# Shaping a nanobody against acetyltransferase YpeA

The target is the bacterial acetyltransferase YpeA: MPIREFCMADYTSVLALWQDAGLELNPSDSFEGLQKKLERDPDLFLVVEEDGQILGALLAGYDGRRGWLYHMAIHPFGQGQGWGKRMLEELEARLKAKGCQKLNLLIEPSYTGAQDFFERLGYRCDELIFMEKWLD

The starting binder is a 120-residue nanobody: DVQLVESGGGLVQAGGSLRLSCAASGFTLSSYAMYWGRQAPGKGREWVSGIYAANDYTAYASSVKGRFTISRDNAKNTLYLQMNNLKPEDTALYYCARVDFGMLNSEVYWGQGTQVTVSS

Here is the predicted structure of the unmutated complex.
Amino acid sequence: MPIREFCMADYTSVLALWQDAGLELNPSDSFEGLQKKLERDPDLFLVVEEDGQILGALLAGYDGRRGWLYHMAIHPFGQGQGWGKRMLEELEARLKAKGCQKLNLLIEPSYTGAQDFFERLGYRCDELIFMEKWLD
Amino acid sequence: DVQLVESGGGLVQAGGSLRLSCAASGFTLSSYAMYWGRQAPGKGREWVSGIYAANDYTAYASSVKGRFTISRDNAKNTLYLQMNNLKPEDTALYYCARVDFGMLNSEVYWGQGTQVTVSS
């Protein structure tokens, strides 16, 4: 089965995939940041690999109350094969096994087609104001 | 107009080397992920190697890893594939591709290809 957990050997290829797909990355996505993430939720960071190439990557978390999907991208050579749906089904099953009842994500408007993709999979768009503050 | 023109193919003995070139015009090559693919007679298209735009990460199909090297010269707007220790099974039409990533709606633009024939 080509869906497996991320390991740090995948770091450079996964970051390249996310950056080329147009995802906005921040210091939490540094080598050290992802290494710390794996100490918490290694089973919620998934990749699709075939023949030495990462065809998809998904970073998520569970904070004890909600699941959160942070980054997701499918390589163009993996698109059209249902890997997006299959990776999300695996993530959802892992979150359910932890007692998680809801998975959240934020979608930047520039990610064309992403809202439709998730809505077809049963996700609902809520009207909320997102607020953030960087902490030193 | 986006154009990709491959060159450098030819007939070579097993164990030999070739360097393929892909001249890009109509866009800045370093701004896009670039790939080499190949197609042997009667077979489907097979990816060979790629280089990502964001961090120059390179990846290779297992059948060519350690023998082929992808690179680019941004000043010449040209992608390369150095092929060493060639084998008869490497015989194929080789083509380069520009990949326009989208989260769910990527597009791939292929060149016309250059023939590589490896004799035993």

Numbering runs sequentially along each chain, without an antibody scheme. The site on YpeA spans a helix bearing A16, L17 and acidic D20, a strand and loop from M72 to Q79, and a patch around Y111, F117 and F118. All structures and outcomes here come from computation rather than measurement.

## 1. A33N + Y52K + N55H + V99L

Binder A33 in CDR1 grazes target D20. In CDR2, Y52 rests on target A16, L17, D20 and H75, while N55 hydrogen-bonds to target T12's backbone. V99 in CDR3 meets target P76. Would dropping this candidate mean missing a better binder?

No, predicted binding falls far below the starting design's. No reliable pose emerges, and no single substitution can be blamed.

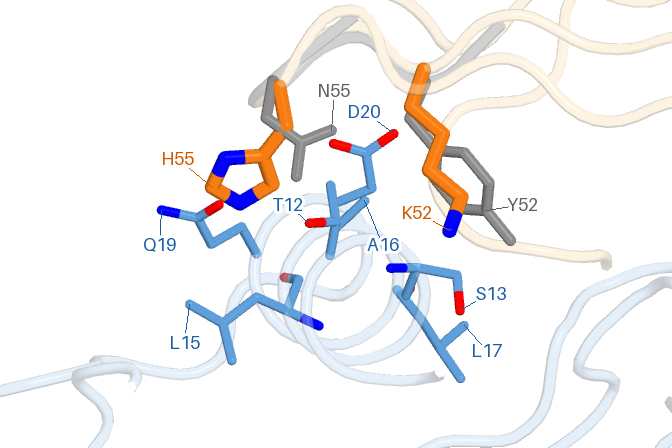
Y52K and N55H overlaid on the earlier pose near target T12, A16 and D20, with old side chains gray, new ones orange and target residues blue. These views use one predicted model apiece and draw its polar contacts as dashes; a bond that most other predictions lack is treated as absent in the text.

## 2. L104V

Binder L104 in CDR3 lies against target A114 and F117. Is a valine version worth synthesizing for tighter binding?

Yes, predicted binding improves, making this the best design so far. V104 keeps only F117 of that pair, while binder M103 gains target F118. The shorter side chain may let its neighbor settle in.

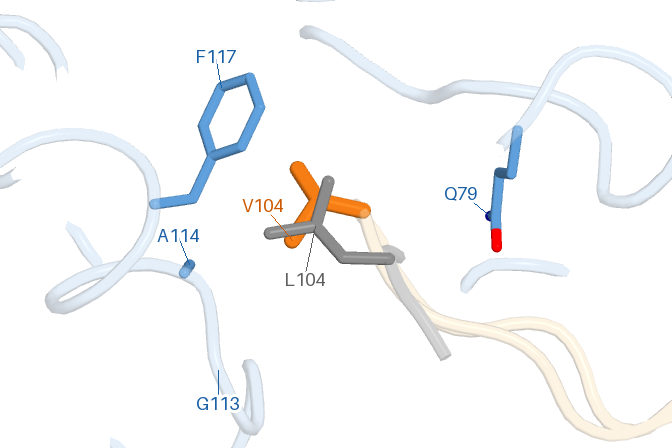
L104V beside target A114 and F117.

## 3. A53K + Y57L + G102F + N105R

In CDR2, A53's backbone bonds to target D20, and Y57 covers target T12 and S13. In CDR3, G102 makes little contact and N105 bonds to target T112's backbone. Is there any benefit in replacing all four?

Yes, a predicted one, and all four carry forward. K53 adds packing against target D20, whose charge it complements, and F102 meets the ring of target Y111. L57 keeps target S13, while R105 touches target G113 near the similarly positive R120. The lysine and phenylalanine look helpful, but their shares cannot be separated.

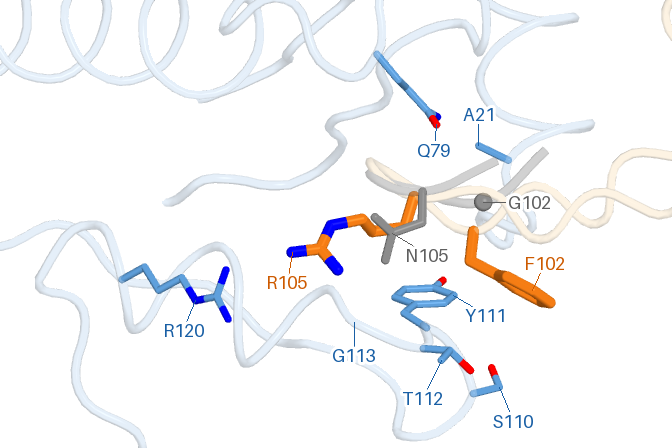
N105R and G102F near target Y111, G113 and R120.

## 4. M103N

Binder M103 nestles against target M72, Y111 and F118, and forms backbone-to-backbone hydrogen bonds with target A21 and I74. How would asparagine fare against the best design so far?

Far worse, by prediction. The backbone bonds and Y111 contact survive, but M72 and F118 are lost. A short, polar amide probably serves this hydrophobic pocket poorly.

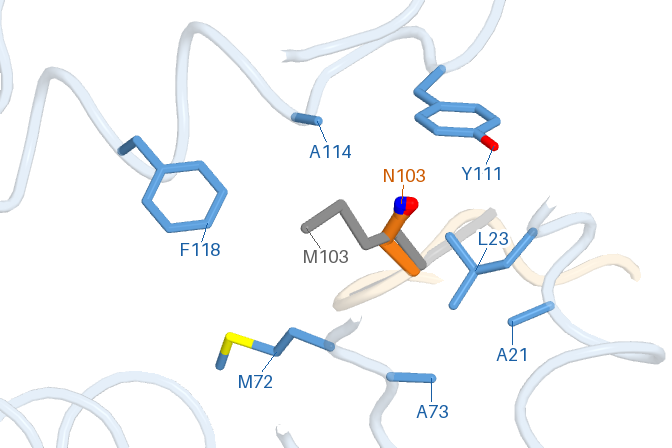
M103N among target M72, Y111 and F118.

## 5. S106A

Binder S106 in CDR3 hydrogen-bonds to target Q79 through both backbone and side chain. Is alanine good or bad for binding?

Bad, the prediction says. Only the backbone bond remains, suggesting that the hydroxyl's bond to the glutamine matters.

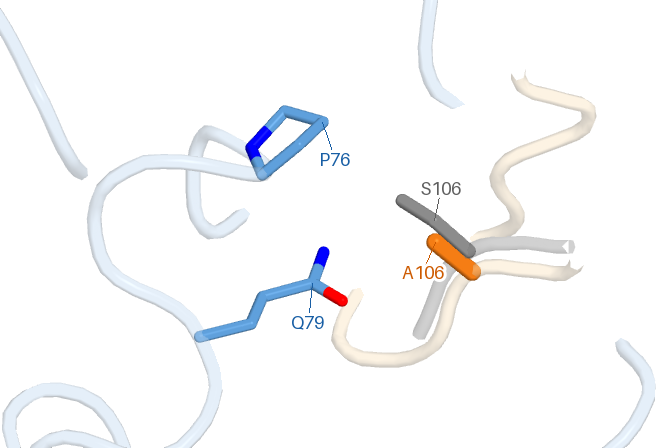
S106A beside target P76 and Q79.

## 6. A33K

Binder A33 only brushes target D20. Would anything be lost by leaving the lysine candidate out?

No, computed binding declines sharply, with no dependable pose. Despite the nearby negative charge, there may be too little room for lysine.

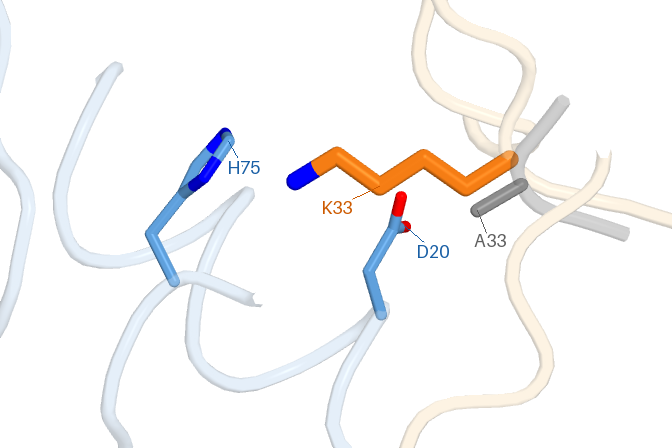
A33K near target D20 and H75.

## 7. A33L + G50T + Y52A + N55D

Binder A33 skims target D20, G50 in CDR2 skims target F77, and N55 now sits lightly by target T12 and A16. Binder Y52 spans the target's helix and H75. Does this combination merit synthesis?

No, it is expected to bind far worse. L33 gains packing with target D20 and P76, and T50 with target F77, but A52 hardly reaches the helix and D55 has no stable partner. Losing the tyrosine is one plausible cause.

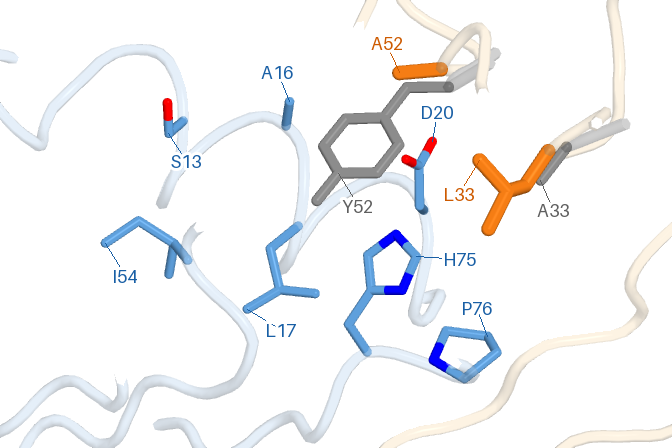
Y52A and A33L near target A16, D20, H75 and P76.

## 8. Y52V

Binder Y52 contacts target A16, L17, D20 and H75. Does valine alone bring any benefit?

None: it is a large predicted liability. V52 retains only D20, and binder Y35 loses its hydrogen bond to target H75. The aromatic ring apparently bridges a gap that valine cannot.

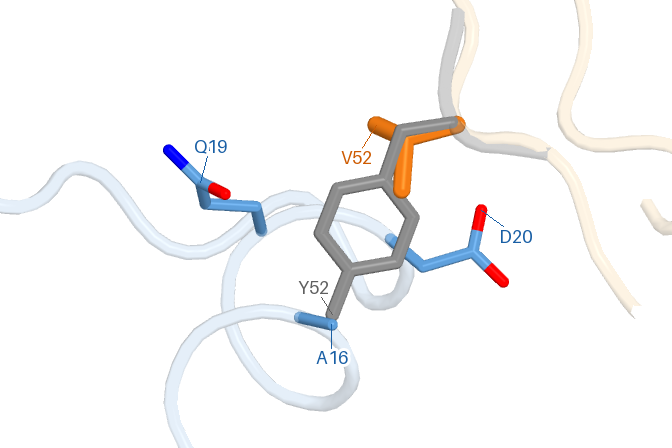
Y52V near target A16, Q19 and D20, with the old binder overlaid on the new pose.

## 9. K53R + F102G + M103I + V104L

Binder K53 touches target D20, F102 meets target Y111, and M103 fills its pocket. Binder V104 now contacts target M72, I74 and F117. Were all four changed, how would the candidate compare?

It is predicted to bind worse than the best design so far. R53 adds a bond to target Q19's backbone, but CDR3 gives ground. G102 leaves target Y111, L104 keeps only target F117, and I103 trades target M72, F118 and the A21 bond for L23 and A73. Together these losses probably outweigh the gains.

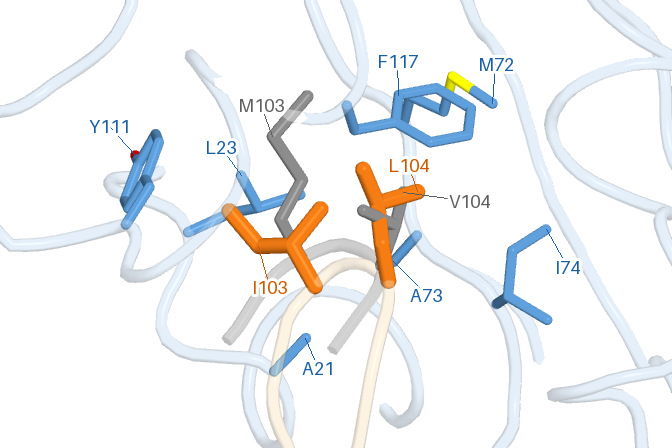
M103I and V104L among target L23, M72, Y111 and F117.

## 10. K53D

Binder K53 lies against target D20 and bonds to it through the backbone. Is aspartate good or bad here?

Very bad for predicted binding. No trustworthy pose results, though repulsion from D20 is a reasonable guess at the cause.

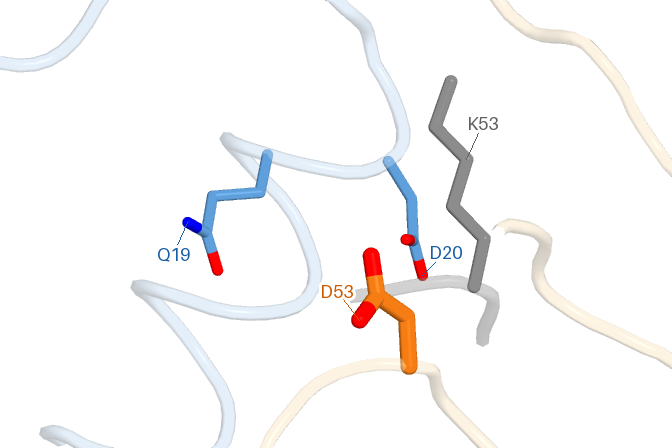
K53D beside target Q19 and D20.

## 11. G50E + T58D + F102W + M103G

In CDR2, G50 and T58 lightly touch target F77 and Q53, respectively. Binder F102 and M103 both lean on target Y111. Would skipping this candidate sacrifice a better binder?

No, modelled binding drops steeply. E50 bonds to target H75 but approaches the negative D20, D58 finds no lasting contact, and W102 merely grazes the target. G103 keeps only its backbone bonds. Both repulsion and the emptied pocket could contribute.

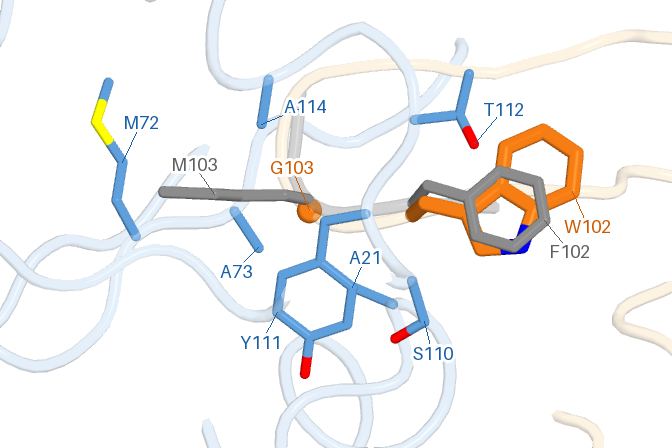
M103G and F102W near target A21, M72 and Y111.

## 12. R105Q

Binder R105 rests on target G113, close to the target's positive R120. Is glutamine worth making for tighter binding?

Probably not: predicted binding is about the same, so arginine stays. Q105 keeps the G113 contact and removes the like-charge pairing, which apparently costs little.

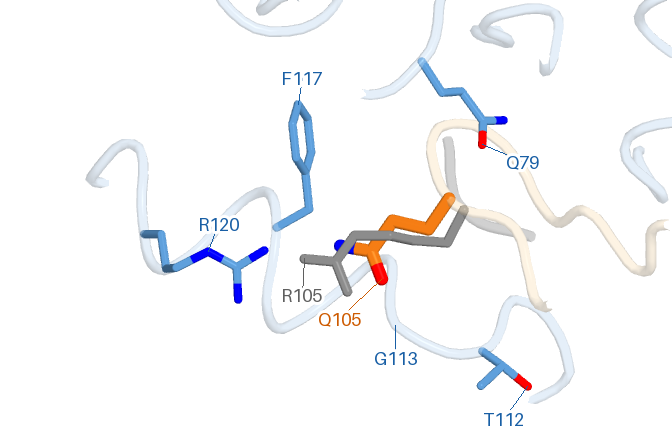
R105Q near target G113 and R120.

## 13. A59P

Binder A59 in CDR2 sits against target F77. Is anything gained with proline?

Neither benefit nor harm is predicted, and alanine stays. P59 touches the same ring, so either compact nonpolar residue seems adequate.

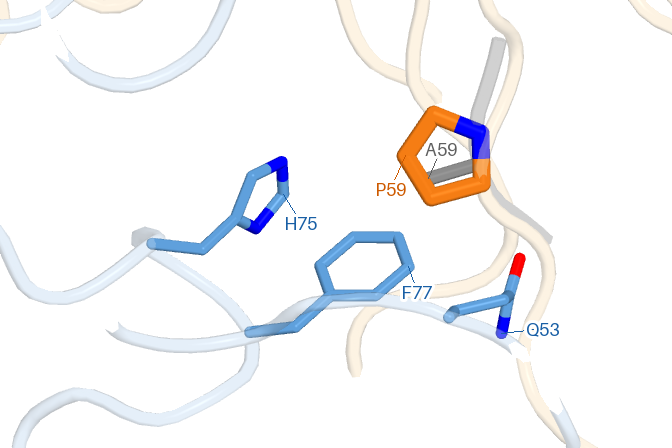
A59P beside target F77.

## 14. F101M

Binder F101 in CDR3 contacts target L17, D20, A21, I74, H75 and P76. How would the binder fare with methionine instead?

Better, by prediction, and this becomes the best design so far. M101 keeps just D20, A21 and P76, while binder A54 gains target A16. The contacts do not readily explain the improvement, though a flexible chain may fit with less strain.

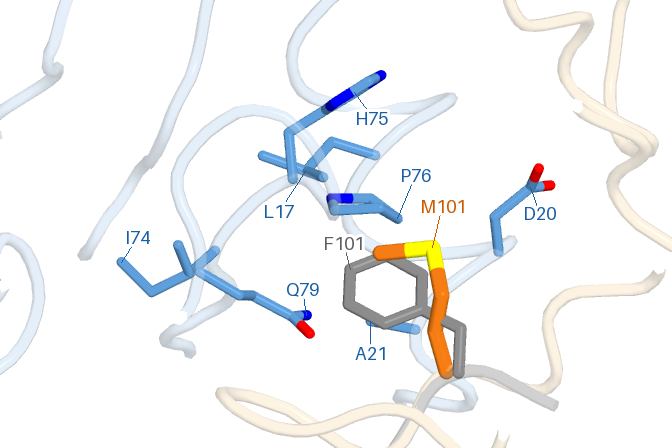
F101M among target L17, D20, A21 and P76.

## 15. S106G

Binder S106 still holds target Q79 by backbone and hydroxyl. Does glycine help or hurt?

It hurts predicted binding greatly. Only the backbone bond to Q79 persists, and contacts shift elsewhere: binder Y52 leaves target H75, while binder S62 bonds to target D51. Added loop flexibility may compound the missing hydroxyl.

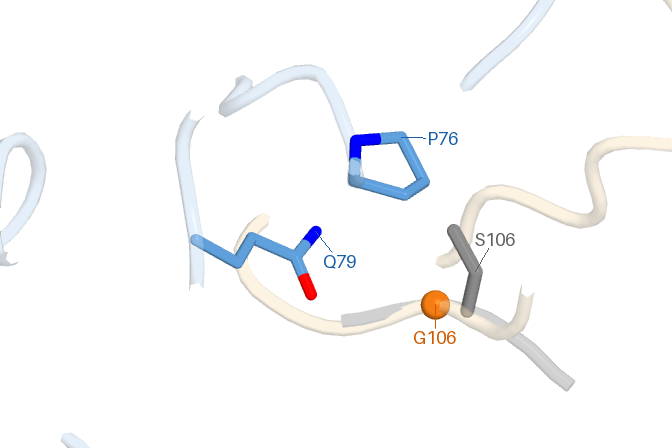
S106G beside target P76 and Q79.

## 16. M103Y

Binder M103 reaches target M72, Y111 and F118. Would discarding the tyrosine candidate mean overlooking an improvement?

No, predicted binding declines. Y103 keeps the backbone bonds and touches target L23 and Y111, but loses M72 and F118. The rigid ring probably cannot follow methionine's path into the pocket.

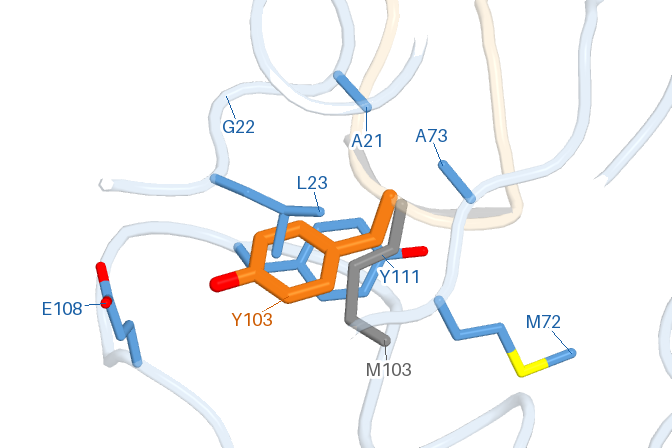
M103Y among target L23, M72 and Y111.

## What the predictions favor

The best design overall carries A53K + Y57L + F101M + G102F + L104V + N105R: DVQLVESGGGLVQAGGSLRLSCAASGFTLSSYAMYWGRQAPGKGREWVSGIYKANDLTAYASSVKGRFTISRDNAKNTLYLQMNNLKPEDTALYYCARVDMFMVRSEVYWGQGTQVTVSS

It is predicted to bind far better than the starting design, with moderate confidence in its modelled interface.

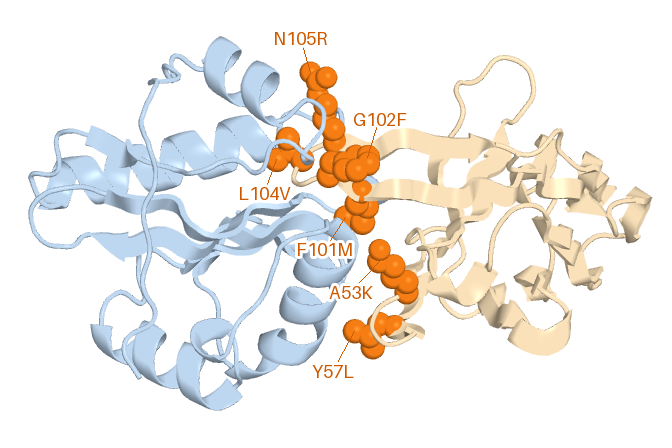
The final complex, with the target pale blue, the binder pale orange and side chains that differ from the start as orange spheres.

In the binder's CDR3, the predictions favor methionine at 103, whose flexible hydrophobic chain reaches target M72 and F118 while its backbone pairs with target A21 and I74. They also favor serine at 106 for its bond to target Q79, methionine over phenylalanine at 101, and valine over leucine at 104.

In CDR2, they favor a large aromatic Y52 spanning the target's helix and H75. Binder K53, L57 and F102 belong to a favorable combination, though their individual gains are untested. Positions 59 and 105 tolerate proline and glutamine, respectively.

The predictions argue against lysine at binder position 33, an acid at 53 beside target D20, a small residue at 52, and any loss of the hydroxyl at 106 or the pocket contacts at 103.